# An antibody against the loops and strands of a secretion chaperone

An aspartate sits on a loop of the target, a negative charge just ahead of a strand of mostly greasy side chains. The target is a type III secretion system chaperone from Comamonadaceae, possibly just one domain of it, and the binder is an antibody Fv. All structures and changes in binding here come from computation, not experiment.

Target sequence: MPTLDFPGLVQRYCQSVRLPSPVLDNGALCVIEPEDSSAVILAWDEERDDVVIIVPLDTRSAELDRQQAHDILCAAFVGQNLRGAAVGIDPTTGVLTLWRRLAGEAASLSRLTLDIRNTIEVAQELRR

Starting antibody: VH: QVQLVQSGAEVKKPGESLKISCKGSGYTFTDDHIGWVRQKPGKGLEWVGIINPGLSLTRYSPSFQGLVTFSADKSSSTAYLQWSSLQASDTAIYYCARRDVGGYNAGLDVWGQGTTVTVSS VL: QSVLTQPPSASGTPGQRVTISCSGGSSNFRVYEINWYQQLPATAPKLLIYNNDKRPSGVSDRFSGSKSGTSASLAISGLQSVDEADYFCAAALFFLNRHLFGGGTKLTVL

Predicted complex (target, then binder):
């Protein structure tokens, strides 16, 4: 049973921030580029009925030394220093990636807007 | 030398179950992922899904969700693709293929030889 | 509703350079890693190009890949009769751990 109108939600978000109307791959994935930030990937995990917000960083894991990797893991512990976001390594590219889940039942325009902003701001802070 | 060796051809009737295998060698089986790809006669390639044998995590293509099951046996370095009830439309060649996680290769760099599954009444 | 569109066929003569295209339907294409596979008759696919433009070891430098905007290309220089095969592009979708394959291009060497 569908519970989240993901295409409608993303369309309202793009309109509210004056981005072009989104194009969705199979109704479940789009890429947006808010202002001067890097790409933001919005995805619908239909199995969990969640919105997944994904912000790739410009750093590959192979470019990190041991101390840098350790510090990132510490910052990510329970999301406490990443405004609740998680960090991981994209297994296809090796790129460090910030991500966050928003439960479909809690997914509103205001919550999506806040979560996207918080994730972008953390990404900017990690980029020095 | 990295190799994937698949079990032999299968001839089945609709409604029967089937489990086919893909044995990896020449690498650490639990470090990498195994993808499954279907090719119907005369048609192109279709993604079935992927298993991470190290963590027993699976992700299925939406078209195959609920229709097949992946599993793996770490001790034998073998991945499995399984149907509980075959249909005639399942007739195809099924490939397993490795994704080299440590190499950050988004492609499938090593392929099994394929297992031909024929489902007919 | 394939994300990737390939011409169904291509042809060339020995020694020529042939290009096979793979088109995405939107700017979403820019975040995909594009891989290319060669499938000789009655054989398993073989990875030719990964992550847009990289060659695995053992793949001839006659094969090259490129990606821009909403499309990607596989180029085959110095075409040989053994290059006659089906060629598939694939978009790697890291979030869903899957490949979206193009429909394939049958290359004929005249």
């Amino acid at each position: 049973m569908p519970t989240l109108d993901f295409p409608g939600l993303v369309q309202r978000y793009c309109q509210s921030v004056r981005l072009p109307s989104p194009v969705l791959d199979n109704g479940a994935l789009c890429v947006i580029e808010p202002e001067d930030s890097s790409a933001v990937i919005l995805a619908w995990d239909e199995e969990r009925d969640d919105v997944v917000i994904i912000v790739p960083l410009d750093t590959r894991s192979a470019e990190l030394d041991r101390q840098q990797a350790h510090d990132i893991l510490c910052a990510a512990f329970v999301g406490q220093n990443l405004r609740g976001a998680a960090v991981g390594i994209d297994p296809t590219t090796g790129v460090l990636t910030l991500w966050r889940r928003l439960a479909g039942e809690a997914a509103s325009l205001s919550r999506l807007t806040l979560d996207i902003r918080n994730t972008i701001e953390v990404a900017q802070e990690l980029r020095r | 030398q990295v190799q994937l060796v698949q079990s032999g051809a299968e001839v089945k009737k609709p409604g029967e179950s089937l489990k086919i295998s893909c044995k990896g060698s020449g690498y650490t089986f639990t470090d990498d992922h195994i993808g499954w790809v279907r090719q119907k006669p005369g048609k192109g390639l279709e993604w079935v899904g992927i298993i991470n044998p190290g963590l027993s995590l699976t992700r299925y293509s939406p078209s195959f969700q609920g229709l097949v099951t992946f599993s793996a046996d770490k001790s034998s370095s073998t991945a499995y693709l399984q149907w509980s009830s075959l249909q005639a439309s399942d007739t195809a060649i099924y490939y397993c293929a490795r994704r080299d996680v440590g190499g950050y290769n988004a492609g499938l760099d090593v392929w099994g030889q394929g297992t031909t599954v024929t489902v007919s009444s | 509703q394939s994300v990737l569109t390939q011409p169904p066929s291509a042809s060339g003569t020995p020694g020529q350079r042939v290009t096979i295209s793979c088109s995405g339907g939107s700017s979403n294409f820019r975040v995909y890693e594009i891989n290319w596979y060669q499938q000789l008759p009655a054989t398993a696919p073989k990875l030719l190009i990964y992550n847009n433009d990289k060659r695995p070891s053992g793949v001839s430098d006659r094969f090259s890949g490129s990606k821009s905007g909403t499309s990607a290309s596989l180029a085959i220089s110095g075409l040989q009769s053994v290059d006659e095969a089906d060629y598939f592009c694939a978009a790697a979708l890291f979030f869903l751990n899957r490949h979206l394959f193009g429909g394939g291009t049958k290359l004929t060497v005249l």

Antibody residues carry HC or LC for heavy or light chain, numbered sequentially along each. Residues without a prefix, like that aspartate, D25, belong to the target. Each mutant is compared with the parent sequence, the best design so far.

## CDR-L1, CDR-L2 and CDR-H3

HC R99K + LC N28L + LC R30L gives a large predicted loss. In the parent sequence, HC R99 hydrogen-bonds to the backbone of P91, LC N28 to D25 and the backbone of V23 and V31, and LC R30 forms a salt bridge with E33. Leucine side chains can make neither kind of bond. The mutant cannot be placed reliably on the target, and the three effects cannot be separated.

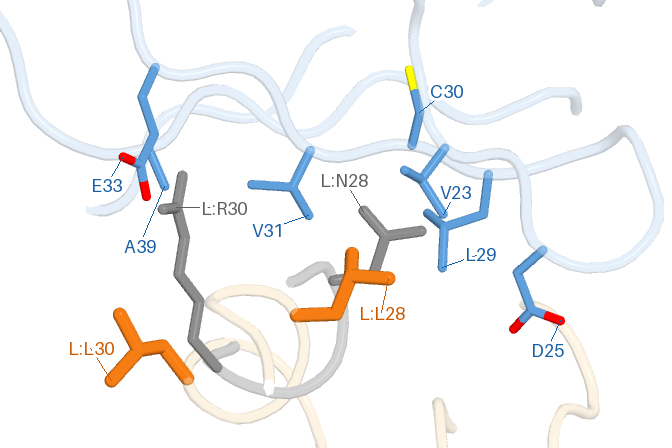
LC N28L and LC R30L near V23, D25, V31 and E33, with old side chains gray, new ones orange and target residues blue. Each close-up shows one of several predicted models, with close polar atoms joined by dashes; the description keeps to bonds found in a majority of the models.

For LC E33W + LC N51E, the predicted loss is also large. LC E33 originally rests against T93, while LC N51 grazes T92. Added bulk or relocated charge may suit this threonine loop poorly, but there is no trustworthy model of the mutant complex to check.

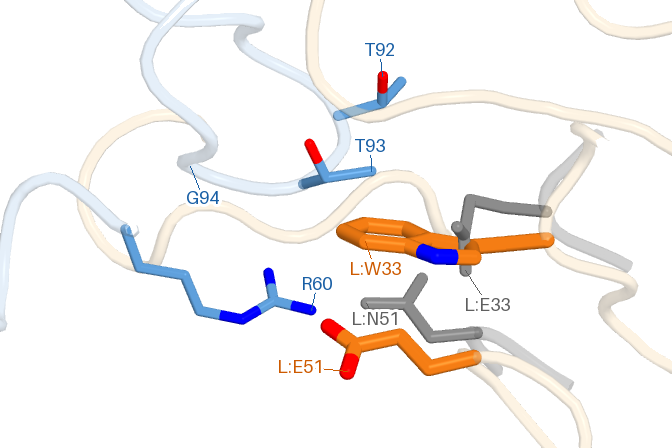
LC E33W + LC N51E laid onto the parent's pose, near target R60, T92, T93 and G94.

HC Y104S brings a large predicted loss on its own. The tyrosine lies against I89, P91, T93 and G94. Serine is probably too small to cover that patch, and the antibody's position becomes uncertain.

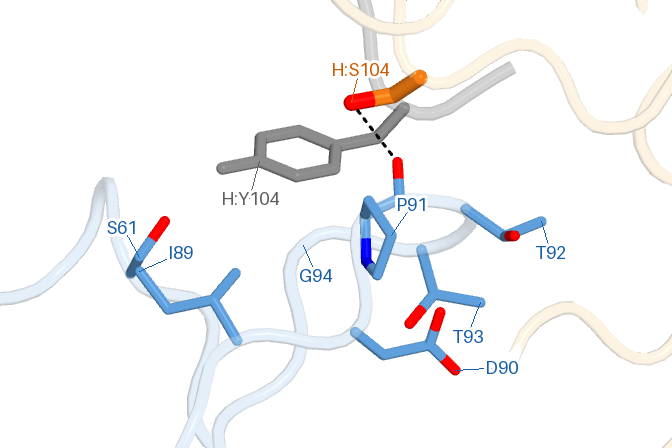
HC Y104S beside target I89, P91, T93 and G94.

A large predicted loss follows LC N28T. Besides its hydrogen bonds, the asparagine fits against D25, C30 and V31; with threonine, no convincing binding arrangement emerges. Threonine is polar too, but its short, branched side chain probably cannot bridge the same partners as an amide.

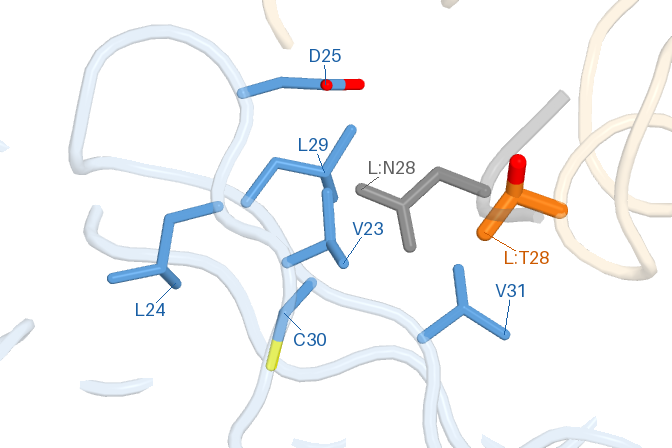
LC N28T among target V23, D25, C30 and V31.

LC V31A yields a predicted gain and joins the parent sequence. Valine touches the target's V31, whereas alanine settles against L29 and I41 as the antibody shifts. LC Y32 now presses on D25 and L29, and HC P62 meets N26, while HC Y104 leaves I89, T93 and G94. The smaller side chain may let CDR-L1 sit more snugly on the hydrophobic strands.

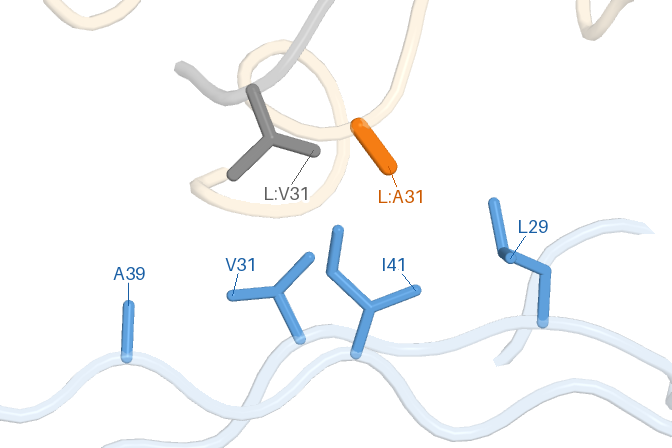
LC V31A with target L29, V31, A39 and I41.

## CDR-L3 and its light-chain neighbours

With LC R98W comes a predicted gain, and the mutation is kept. Arginine's salt bridge with E46 gives way to tryptophan contacts with N26, A28 and L29. Covering this partly nonpolar surface with a broad ring appears to be worth more than a charge pair, which must compete with water.

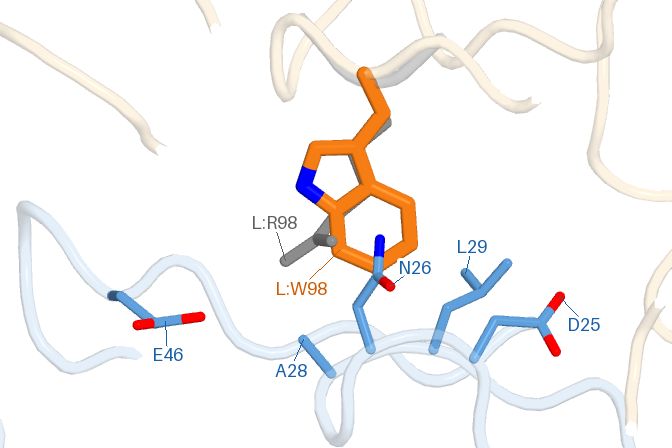
LC R98W with target N26, A28, L29 and E46.

LC S26N leaves predicted binding about the same and is not adopted. Serine sits against V23; asparagine only brushes V23 and D25. A salt bridge between HC R59 and E46 also disappears, at little apparent cost.

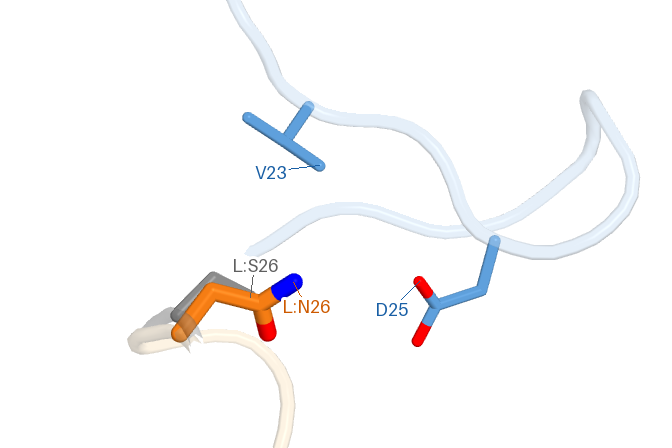
LC S26N beside target V23 and D25.

LC F95G produces a large predicted loss. The phenylalanine lies on A43 and I54, and without it the complex cannot be modelled with confidence. Glycine likely leaves this hydrophobic patch uncovered and may also loosen the loop.

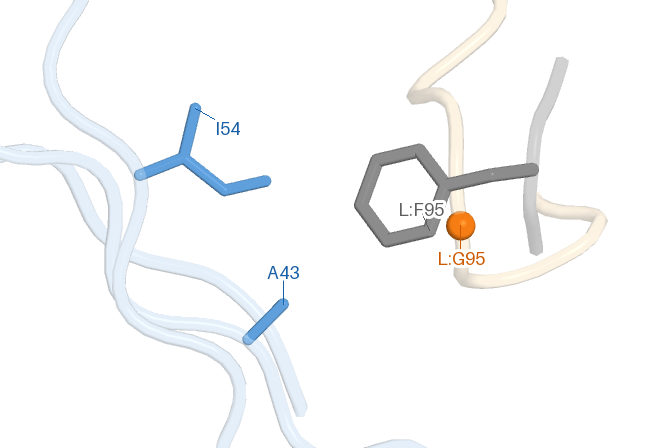
LC F95G laid onto the parent's pose, with target A43 and I54.

The pair LC N51T + LC A92G makes a predicted gain, and both are carried forward. LC T51 has less contact with T92 than the asparagine does, and LC position 92 has no stable target contact either way, so local contacts do not explain the result. The antibody shifts, however: HC H33 and HC N52 gain hydrogen bonds to E47, and HC L55 leans against it. This may outweigh the contacts lost between HC P62 and N26, HC Y104 and P91, and LC R30 and E33. Neither mutation can be credited alone.

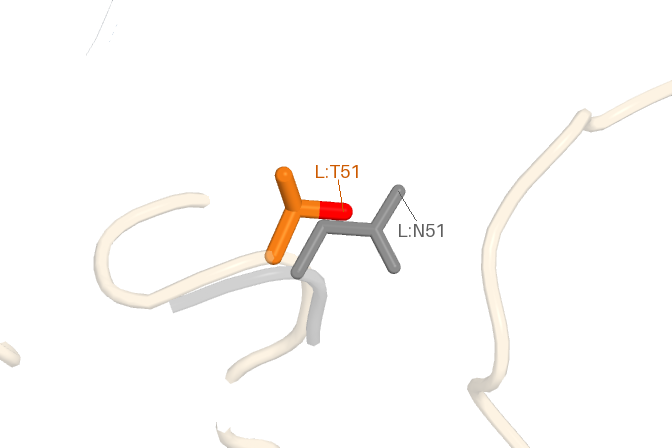
LC N51T, with the old binder laid onto the new pose and no target residue close enough to draw.

## The heavy-chain loops alongside CDR-L1 and CDR-L3

HC V101T + LC F94W + LC H99F gives a predicted gain, and all three enter the parent sequence. Where LC F94 only skims R101, tryptophan rests against R48. LC F99 picks up a faint contact with N26, HC position 101 still has no lasting target contact, and LC N97 gains a hydrogen bond to E47. Aromatic rings pair well with arginine, a plausible contribution that this mutant does not isolate.

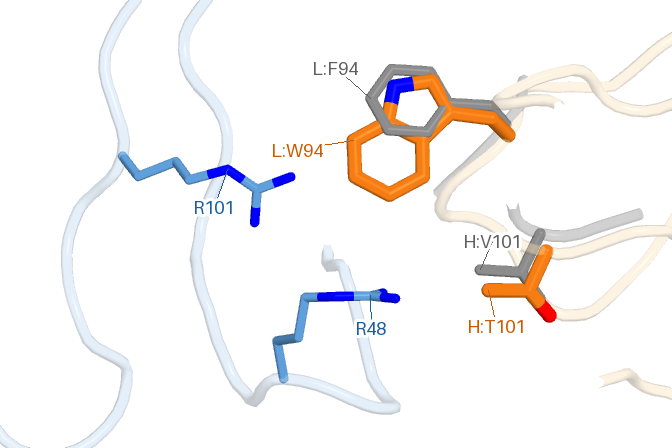
LC F94W and HC V101T, with target R48 and R101.

There is no clear predicted change for HC R59F + LC S27I + LC D53N, so the parent sequence stands. Phenylalanine gives up arginine's salt bridge with E46 and hydrogen bond to the N26 backbone, lying along E46 and E47 instead. LC I27 makes fuller contact with target V31, and LC position 53 stays marginal to T92. HC P62 regains N26 while HC L55 loses E47. These exchanges may simply cancel.

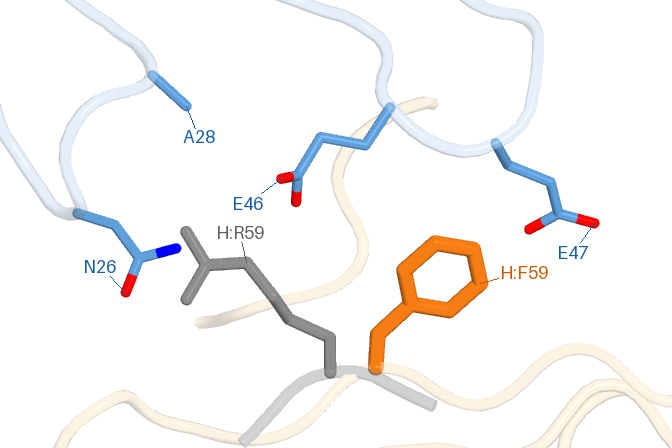
HC R59F near target N26, A28, E46 and E47.

LC L93I is essentially neutral in the prediction and is left behind. Both isomers scarcely reach L29, which probably explains why moving the branch point matters little.

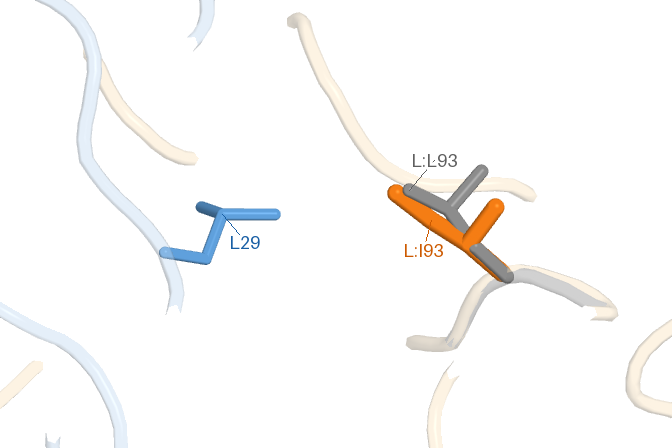
LC L93I beside target L29.

Predicted binding holds level with LC S27D, which is not kept either. Aspartate contacts target V31 more fully than serine but brings a negative charge close to E33. Repulsion may offset the contact, or this position may just be tolerant, as the earlier isoleucine also suggests.

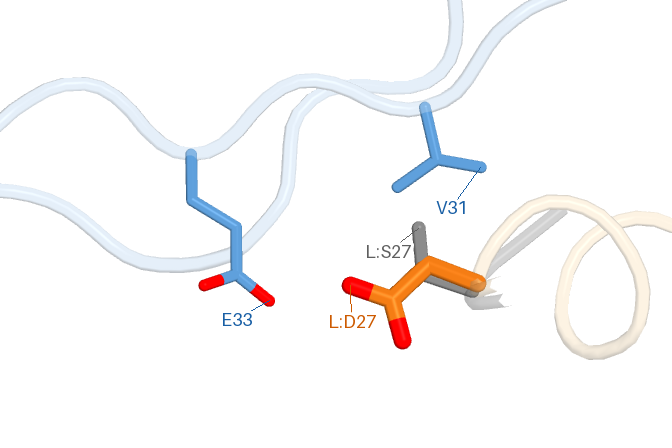
LC S27D with target V31 and E33.

HC G54S + LC W98R results in a large predicted loss. Arginine recovers the salt bridge with E46 but surrenders tryptophan's coverage of D25, N26, A28 and L29. HC position 54 has no consistent target contact in either form, yet HC H33, HC N52 and HC L55 all lose E47. New light-chain contacts with T92, L29 and D45 apparently cannot compensate. The earlier gain from LC R98W alone points to the missing tryptophan as one cause, though the serine may also disturb CDR-H2.

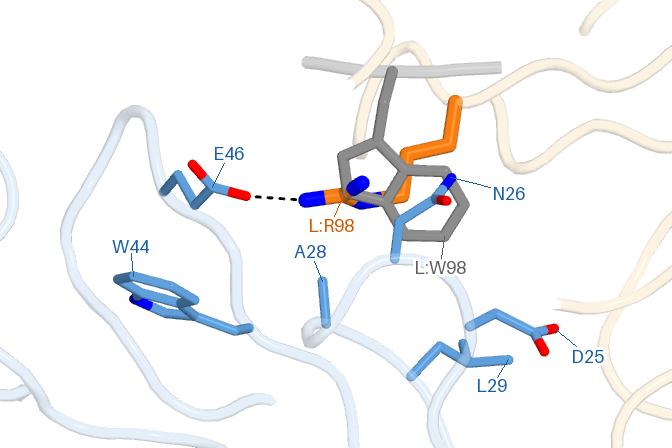
LC W98R with target D25, N26, A28, L29 and E46.

## The whole interface

The best design carries HC V101T + LC V31A + LC N51T + LC A92G + LC F94W + LC R98W + LC H99F. It shows a large predicted gain over the start, with a confidently modelled interface.

Final antibody: VH: QVQLVQSGAEVKKPGESLKISCKGSGYTFTDDHIGWVRQKPGKGLEWVGIINPGLSLTRYSPSFQGLVTFSADKSSSTAYLQWSSLQASDTAIYYCARRDTGGYNAGLDVWGQGTTVTVSS VL: QSVLTQPPSASGTPGQRVTISCSGGSSNFRAYEINWYQQLPATAPKLLIYTNDKRPSGVSDRFSGSKSGTSASLAISGLQSVDEADYFCAAGLWFLNWFLFGGGTKLTVL

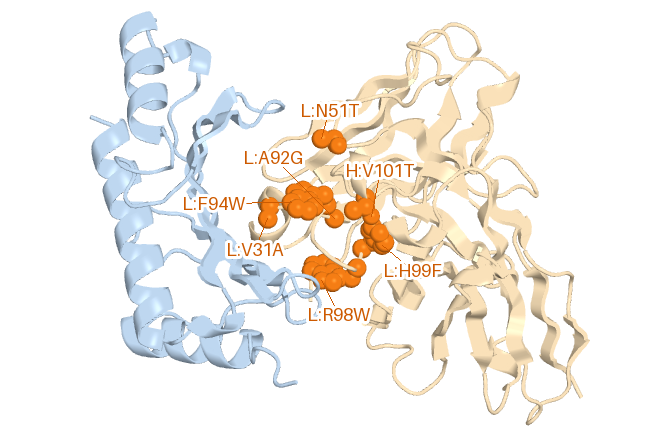
The final complex, with the target pale blue, the binder pale orange and side chains that differ from the start as orange spheres.

The predictions favor an amide at LC N28 to bond with D25 and the nearby backbone, and a small side chain at LC A31 against L29 and I41. They also favor aromatic rings: LC F95 on the patch around A43, and LC W98 across D25, N26, A28 and L29. Hydrogen-bond donors around E47 and LC W94 against R48 accompany further predicted gains, though only in combined mutants.

By the same predictions, the moves to avoid are replacing LC N28 with a merely similar polar residue, stripping the ring from LC F95, and trading LC W98's broad contact for a salt bridge.